The target is a bacterial YgjP-like metallopeptidase domain-containing protein.

Target sequence: MPTLKYLPHYPPALVQQAQALFDSGELGALLRSKYPDGHDVQTDKALYQFVSALKQRHLKNAPLPAKVLYDNQQHPLKGTLGTNTTISRVQGGRLKSKSEIRIASLFRELPLPFLQMIVVHELAHLKVRDHDKAFYQLCCHMQPDYHQLEFDLRLWLNWREQRRN

Starting binder sequence: QPPPPKDEREEEFRRRVKEYALELLKENGIDESAFDEKLFEEILDIFGFDDDDGYEDDFDAWAKGMAAFLFNLVLLARQ

Structure prediction before any mutation:
């Protein structure tokens, strides 16, 4: 049976419990029961509107991202590694920075709570660079069940990869 | 009354998380012995509490969210 991926920062006892559930073949049924619904946020325009609404609700003082889009080249968990792309340039002797948010296009196919979780993750990076305790508390401010959603997403990706193999 | 020191606020956060998780167990007919104290401490050591950024009015919601996560980990272990 394949070893679970995507769980590097969880306690070993938890990873062992997750591995047992994965090996049992019951992971998919559990996840579909918890997350039965998709969503209609299917275009870059809809994604921009979704991100903007969450940003205005929870982070009124942060600047709007210059660009929000789905990205076919991005791994779903790359965003949880803390990458907000900033483009620095010199104009008239000063630096300008631009922010953009890229969401892996797989999130079109995933349940809505996972899309919301990854958007919350990327929005928290507007204020906190590193995945420290302050970062997670900001995520939980915007989405109280953030930790549950992140854990379940990581399990979902293992289950999805098993199905594709 | 001045606010408690940060380390006392973190201890209160951990206490509330445990209290809410034990209440979830009770509400679902699961004995308190199912609560994994070691896993609880390890999770909070990783994801814990830091309240120096002005989100103090969310304290209880954060504790409840963490407690729900820990409760669901108990359910996972019982699969």
């Amino acid at each position: 049976m394949p070893t679970l991926k995507y769980l590097p920062h969880y306690p070993p006892a938890l990873v062992q419990q997750a591995q047992a559930l994965f090996d049992s073949g019951e992971l998919g049924a559990l996840l579909r029961s918890k997350y039965p619904d998709g969503h209609d946020v299917q275009t870059d325009k809809a994604l921009y509107q979704f991100v903007s609404a969450l940003k205005q609700r929870h982070l009124k003082n942060a600047p709007l991202p210059a660009k929000v889009l789905y990205d076919n080249q991005q791994h779903p968990l790359k965003g949880t590694l803390g990458t907000n792309t900033t483009i620095s340039r010199v104009q008239g002797g000063r630096l300008k920075s631009k922010s953009e948010i890229r969401i892996a296009s797989l999130f079109r196919e995933l349940p809505l709570p996972f899309l919301q979780m990854i958007v919350v993750h990327e929005l928290a990076h507007l204020k906190v660079r590193d995945h420290d305790k302050a970062f997670y508390q900001l995520c939980c401010h915007m989405q109280p069940d953030y930790h549950q959603l992140e854990f379940d997403l990581r399990l979902w990706l293992n289950w999805r990869e098993q199905r594709r193999n | 009354q001045p606010p408690p020191p940060k380390d006392e606020r973190e201890e209160e956060f951990r206490r509330r998380v445990k209290e809410y998780a034990l209440e979830l167990l009770k509400e679902n007919g699961i004995d308190e012995s199912a609560f994994d104290e070691k896993l609880f401490e390890e999770i909070l050591d990783i994801f814990g509490f830091d309240d120096d950024d002005g989100y103090e009015d969310d304290f209880d919601a954060w504790a409840k969210g963490m407690a729900a996560f820990l409760f669901n980990l108990v359910l996972l272990a019982r699969q």

All structures and binding effects described here are computed predictions, which only experiments could confirm.

The first design changes the binder by p.Phe47Gln + p.Trp62Phe, and its predicted affinity is far lower. In helix 2, Phe47 lies among target Tyr10, Tyr136 and His147; glutamine hydrogen-bonds to the histidine but leaves both tyrosines. In helix 3, the smaller ring at 62 keeps target Cys140 and His141 but loses Gln137. Lost aromatic packing is a plausible cost, although the mutations are not tested separately. The starting sequence remains the baseline, the best design so far.

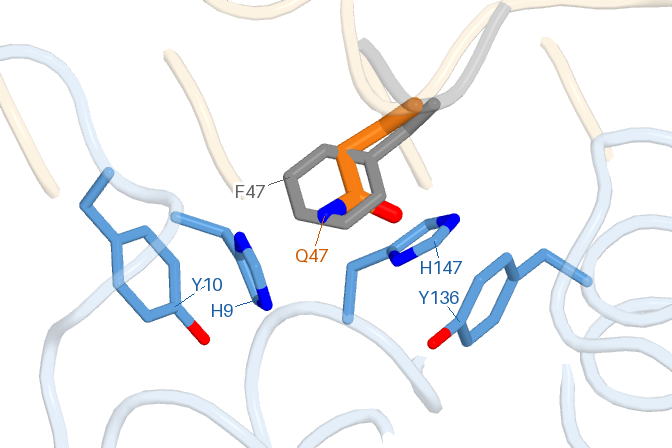
Binder mutation p.Phe47Gln, with the old side chain gray, the new one orange, and target His9, Tyr10, Tyr136 and His147 blue. Each close-up shows one of several predicted models, with close polar atoms joined by dashes; the discussion ignores those that don't recur across predictions.

With p.Met66Val, predicted affinity is again far lower. Methionine extends from helix 3 to target His147, which the shorter valine hardly reaches. Elsewhere, binder Phe47 loses target Tyr136 and binder Leu73 loses target Phe151. A short, beta-branched residue here may therefore disturb the fit beyond its own position.

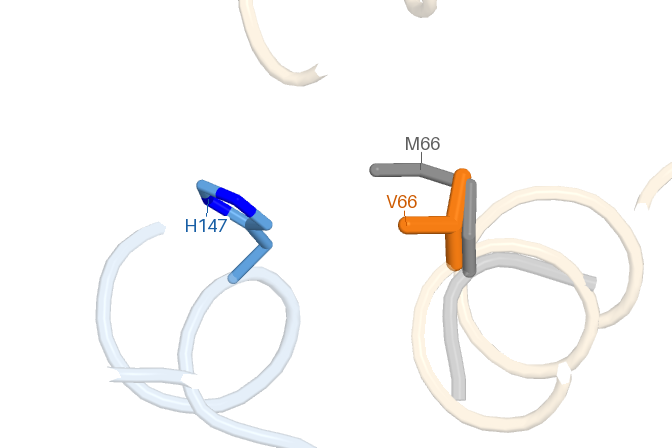
Binder mutation p.Met66Val beside target His147.

The pair p.Gly48Gln + p.Trp62Lys lowers predicted affinity. Glutamine in the binder's loop rests against target Lys133, which glycine only grazes. Lysine at 62 retains target Cys140 and His141 but gives up Gln137, and binder Phe47 separates from target Tyr136. A flexible, charged chain may be a poor substitute for a ring, though replacing the glycine could also contribute.

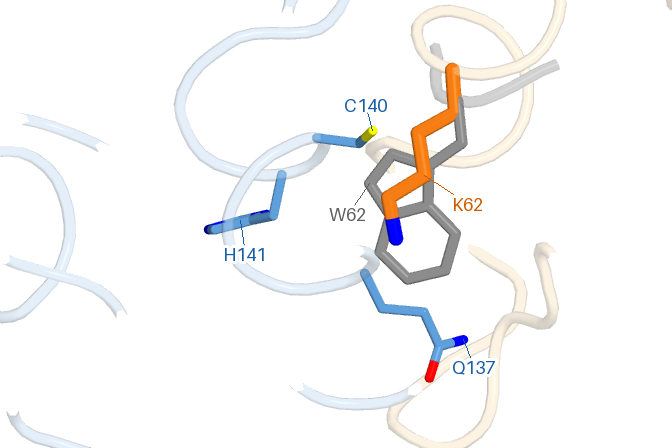
Binder mutation p.Trp62Lys with target Gln137, Cys140 and His141.

Next, p.Leu76Gln + p.Ala77Asp gives much lower predicted affinity. In the baseline, these residues near the end of helix 3 meet the target, Leu76 at Leu21 and Phe151 and Ala77 at Gln17. The mutant cannot be placed reliably, so its contacts are unknown. Bringing an amide and a charge up to a largely hydrophobic patch probably carries a desolvation cost.

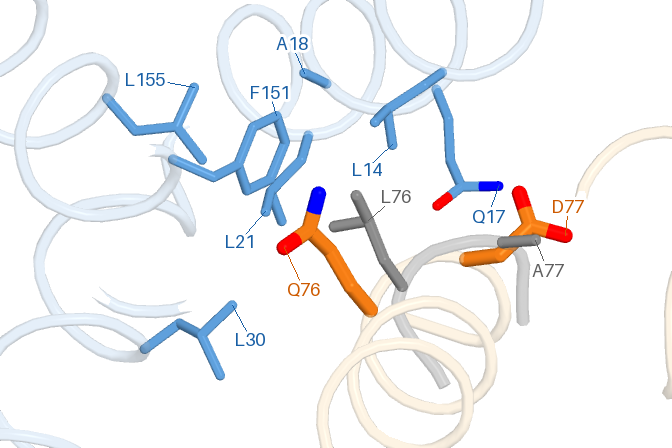
Binder mutations p.Leu76Gln + p.Ala77Asp with target residues including Gln17, Leu21 and Phe151.

Combining p.Glu42Met + p.Met66Leu also makes predicted affinity far lower. Glu42 in helix 2 originally leans on target Pro11, and Met66 on target His147. No dependable binding geometry emerges for the mutant, so neither change can be singled out. Both new residues are hydrophobic, but that property alone does not ensure a fit.

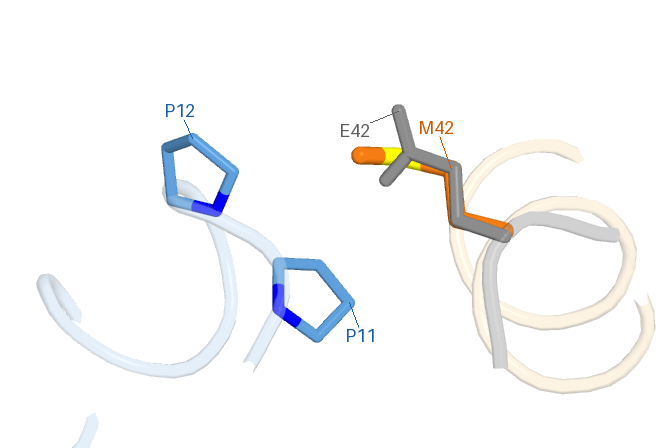
Binder mutation p.Glu42Met near target Pro11 and Pro12.

For p.Leu73Phe, predicted affinity falls sharply. The new ring in helix 3 touches target Leu14 and Phe151, just as leucine does. However, binder Glu42, Phe47 and Asp58 lose their packing against target Pro11, Tyr136 and His141, respectively. The extra bulk seems to be accommodated at the expense of other parts of the interface.

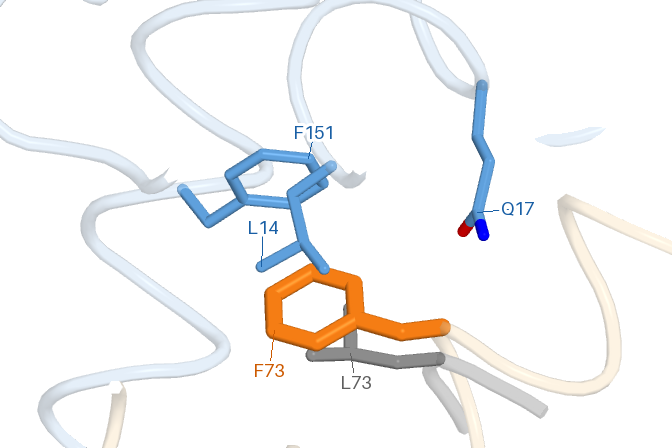
Binder mutation p.Leu73Phe among target Leu14, Gln17 and Phe151.

The mutation p.Phe69Trp leaves predicted affinity about the same. Either ring projects from helix 3 onto target His147, Gln148 and Phe151, and tryptophan also reaches Tyr10. This site appears to have room for a larger aromatic group, but the added contact brings no clear benefit. The baseline keeps Phe69.

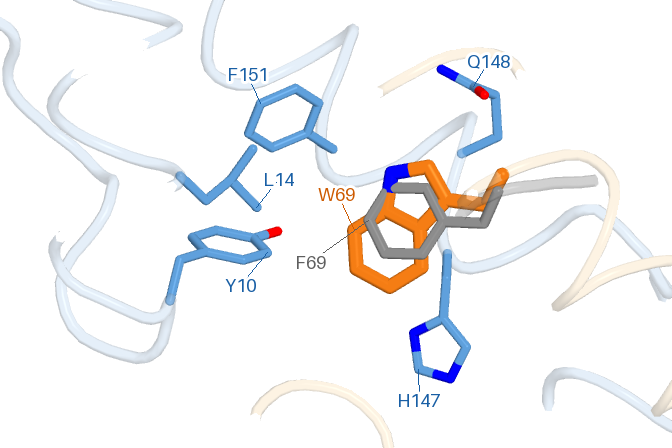
Binder mutation p.Phe69Trp with target Tyr10, His147, Gln148 and Phe151.

A design with p.Gly65Phe + p.Met66Ser has far lower predicted affinity. In helix 3 of the baseline, Gly65 just brushes target Pro144 while Met66 contacts target His147. The mutant's placement is too uncertain to interpret. A ring could crowd the space beside the glycine, and serine may be too short and polar to replace methionine.

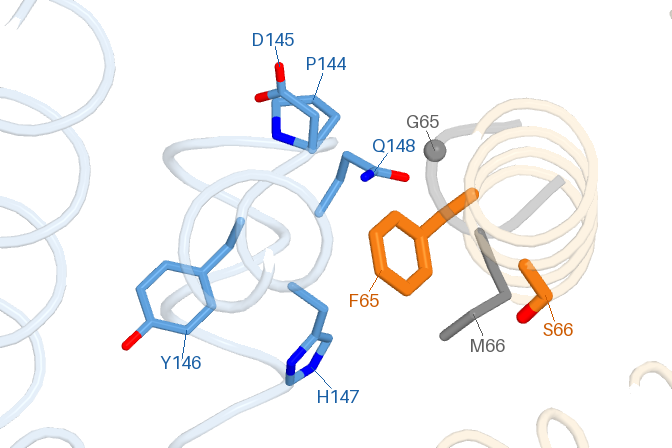
Binder mutations p.Gly65Phe + p.Met66Ser beside the target stretch from Pro144 to Gln148.

After p.Leu39Ile + p.Ala77Lys, predicted affinity is essentially unchanged. Position 39 in helix 2 trades target Pro11 for Ala13, and lysine at 77 keeps alanine's contact with target Gln17. Both positions seem fairly tolerant, unless opposing effects cancel. Neither mutation is carried forward.

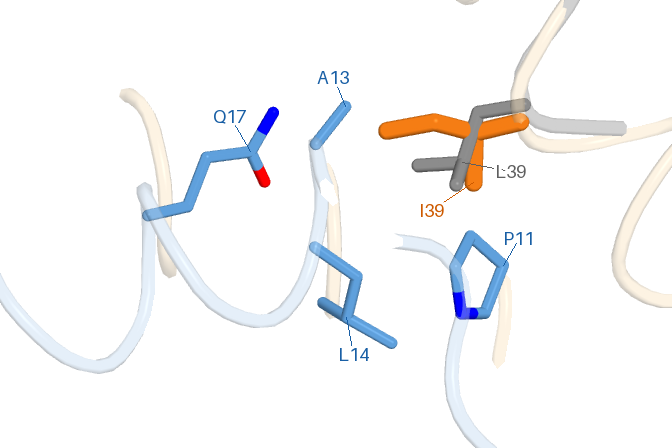
Binder mutation p.Leu39Ile with target Pro11, Ala13, Leu14 and Gln17.

Introducing p.Asp50Asn + p.Leu73Trp lowers predicted affinity greatly. Asp50 in the binder's loop normally lies against target Lys133 and has a backbone hydrogen bond with Gln137, while Leu73 meets target Leu14 and Phe151. The mutant yields no trustworthy model of the complex. Excess bulk at 73 would agree with the phenylalanine result, but removing a negative charge beside a lysine may matter too.

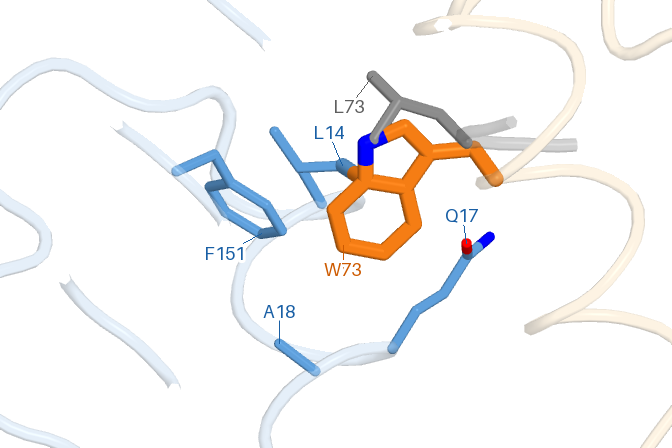
Binder mutation p.Leu73Trp among target Leu14, Gln17, Ala18 and Phe151.

With p.Glu42Asp + p.Phe69Thr, predicted affinity is far below the baseline's. The mutations shorten the side chain that meets target Pro11 and remove the ring spanning target His147, Gln148 and Phe151. Where the new residues sit is uncertain. Threonine is unlikely to cover the surface that phenylalanine or tryptophan does, although its effect is not isolated here.

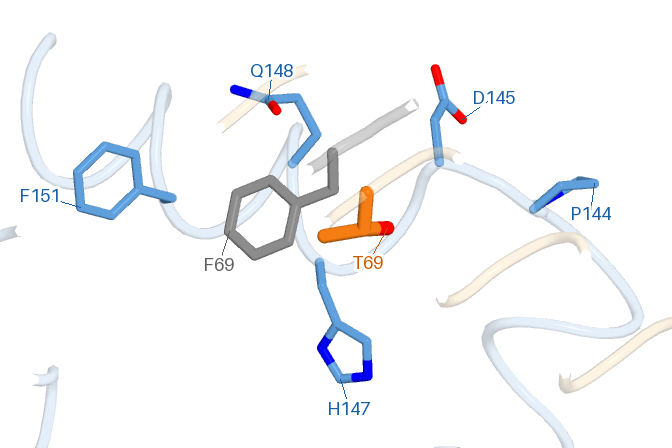
Binder mutation p.Phe69Thr with target residues including His147, Gln148 and Phe151.

On its own, p.Leu76Asn gives lower predicted affinity. Asparagine still touches target Leu21 but loses leucine's contact with Phe151. The two side chains are similar in size, which suggests that a polar amide suits this hydrophobic patch less well. The baseline is still the starting sequence.

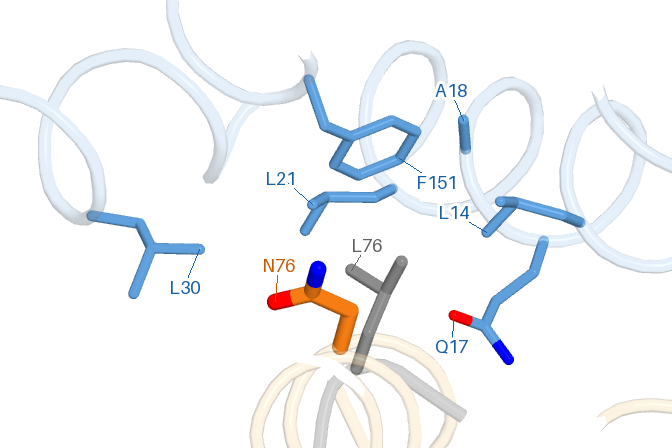
Binder mutation p.Leu76Asn with target residues including Leu21 and Phe151.

The mutation p.Asp58Gln gives higher predicted affinity and enters the baseline. Aspartate in this loop both touches target His141 and hydrogen-bonds to it; glutamine stays in contact but shows no hydrogen bond in this model. The contacts thus do not explain the gain. Removing a charge at the interface may reduce the cost of shedding water.

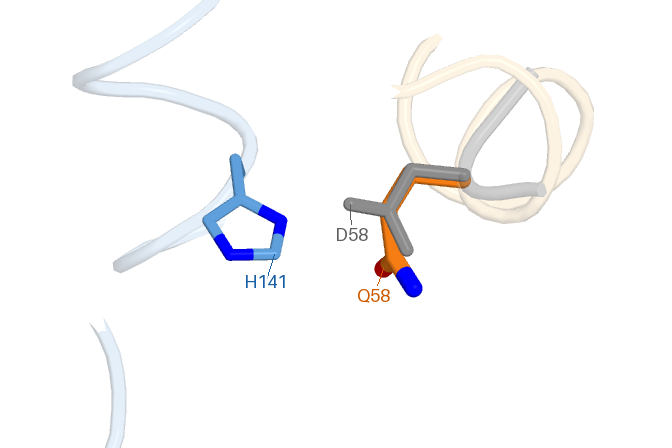
Binder mutation p.Asp58Gln beside target His141.

Adding p.Gly48Ala to this baseline lowers predicted affinity. Glycine has only glancing contact with target Lys133 and Gln137, whereas alanine settles against Lys133. Glutamine makes the same contact in an earlier design that also falls short. The loop may need a backbone conformation that glycine adopts more easily, and Gly48 stays.

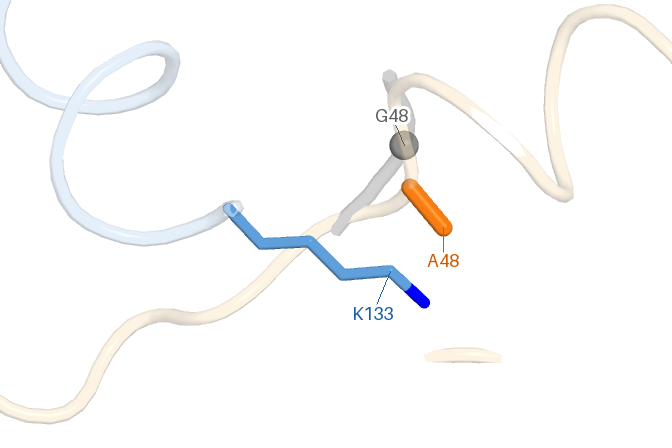
Binder mutation p.Gly48Ala beside target Lys133.

For p.Phe49Ile + p.Asn72Val, predicted affinity is much lower. In the baseline, loop residue Phe49 rests on target Gln137, and Asn72 in helix 3 touches and hydrogen-bonds to target Gln148. The mutant has no well-defined position on the target. Valine's side chain cannot make that hydrogen bond and isoleucine lacks a flat ring, so either change could be responsible.

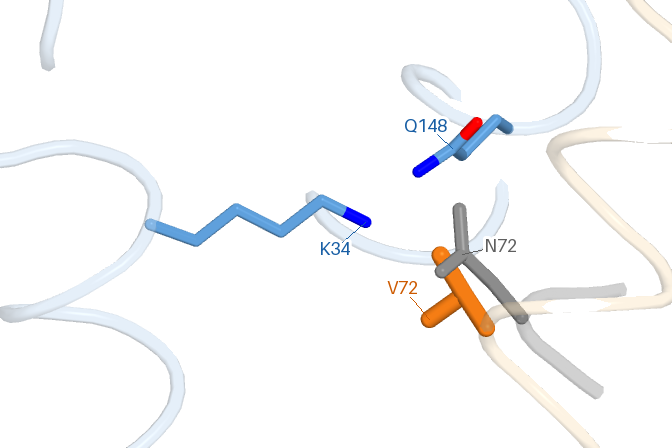
Binder mutation p.Asn72Val with target Lys34 and Gln148.

The combination p.Tyr55Phe + p.Trp62Phe raises predicted affinity, and both mutations are kept. In the loop, Tyr55 contacts target His141, while Phe55 reaches Leu138 as well. Phe62 preserves tryptophan's contacts with target Gln137, Cys140 and His141, although binder Leu76 loses target Gln17. Less polar rings may suit this face of the target helix, but neither earns the credit alone. Since Phe62 is acceptable here, p.Phe47Gln becomes the likelier cause of the first design's decline.

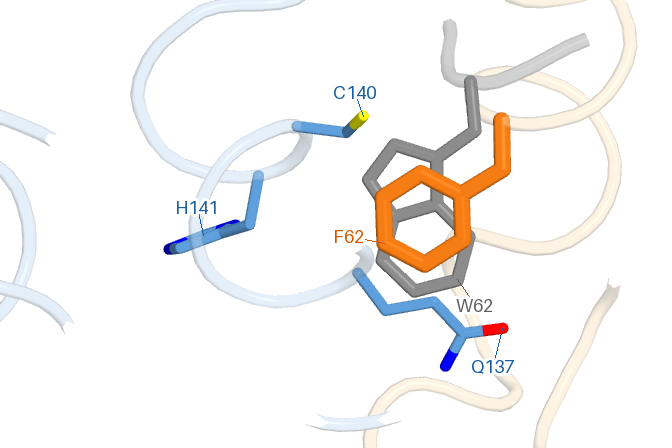
Binder mutation p.Trp62Phe with target Gln137, Cys140 and His141.

With p.Asp53Ala + p.Ala77Leu, predicted affinity is higher again, and this design becomes the baseline. Alanine in the loop stays against target Ala134 but gives up aspartate's hydrogen bond to Gln137. Leucine at 77 keeps the contact with target Gln17, and binder Phe47 gains target His9. Less charge beside a nonpolar residue and more hydrophobic surface at the helix end are both possible explanations.

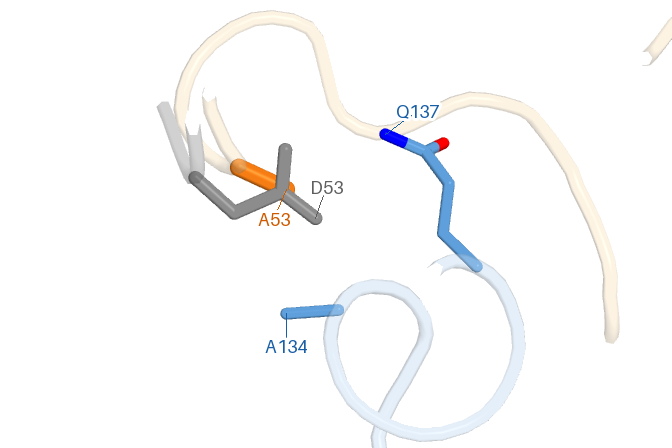
Binder mutation p.Asp53Ala with target Ala134 and Gln137.

The pair p.Gly65Asn + p.Leu76Phe makes predicted affinity far lower and is not kept. Asparagine touches target Pro144, where glycine has no consistent contact, and phenylalanine meets target Leu21 as leucine does. Meanwhile, binder Phe47 loses target His9. These small differences hardly explain so large a drop, though added bulk along helix 3 may alter how the binder sits.

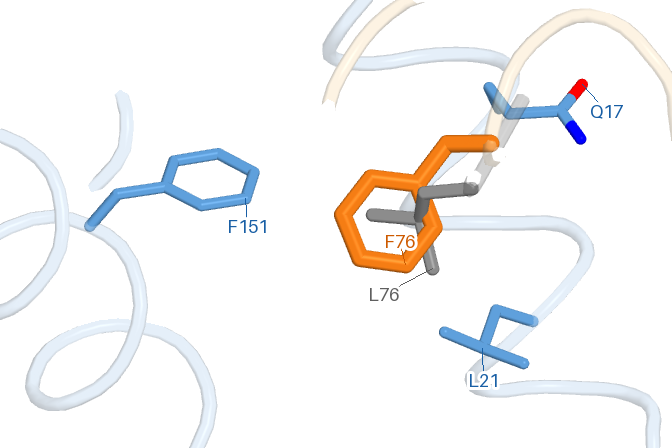
Binder mutation p.Leu76Phe with target Gln17, Leu21 and Phe151, the old binder superimposed on the new pose.

The best design overall carries p.Asp53Ala + p.Tyr55Phe + p.Asp58Gln + p.Trp62Phe + p.Ala77Leu. Its predicted affinity is far higher than that of the starting binder, and its interface is modelled with confidence. In this model, binder Gln58 does hydrogen-bond to target His141. Binder Glu10 forms a salt bridge with target Lys133, although the like charge of binder Arg14 is also nearby.

Final binder sequence: QPPPPKDEREEEFRRRVKEYALELLKENGIDESAFDEKLFEEILDIFGFDDDAGFEDQFDAFAKGMAAFLFNLVLLLRQ

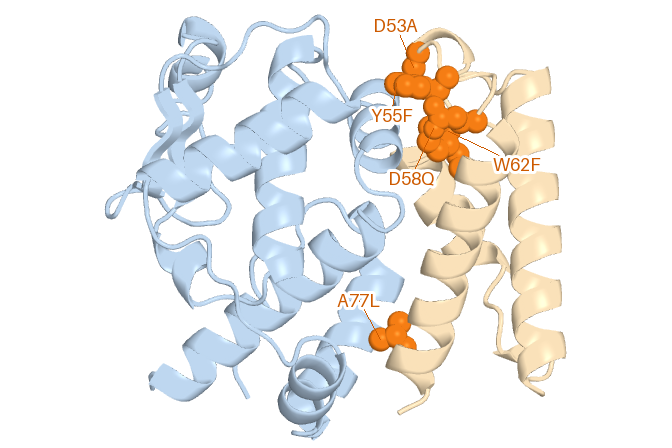
The whole final complex, with the target pale blue, the binder pale orange and the side chains that differ from the start as orange spheres.

For this target, the predictions favor a binder with aromatic and aliphatic side chains of well-matched size. Binder Phe47 provides a ring for target His9, Tyr10, Tyr136 and His147, and phenylalanine or tryptophan at 69 covers target His147, Gln148 and Phe151. Phenylalanines at 55 and 62, favored as a pair, flank target His141. Binder Leu39, Glu42, Ile43 and Ile46 surround target Pro11, while leucines at 73, 76 and 77 meet the target patch of Leu14, Gln17, Leu21 and Phe151.

In the binder's loop, the predictions favor neutral glutamine at 58 and, together with Leu77, alanine at 53. They also support retaining Gly48 and, in helix 3, Met66, even though the methionine is not among the final model's clear contacts. The case for keeping binder Phe49, Asp50, Gly65 and Asn72 is less direct, since each is changed only alongside another residue.

The changes to avoid in the binder, as judged by predicted affinity, are a ring at 73, valine at 66, a polar residue at 76 and a side chain at 48. Paired mutations also caution against removing the rings at 47, 62 and 69, or enlarging 65 and 76. An extra contact is no guarantee of higher predicted affinity, so each mutation is best judged by the fit of the whole interface.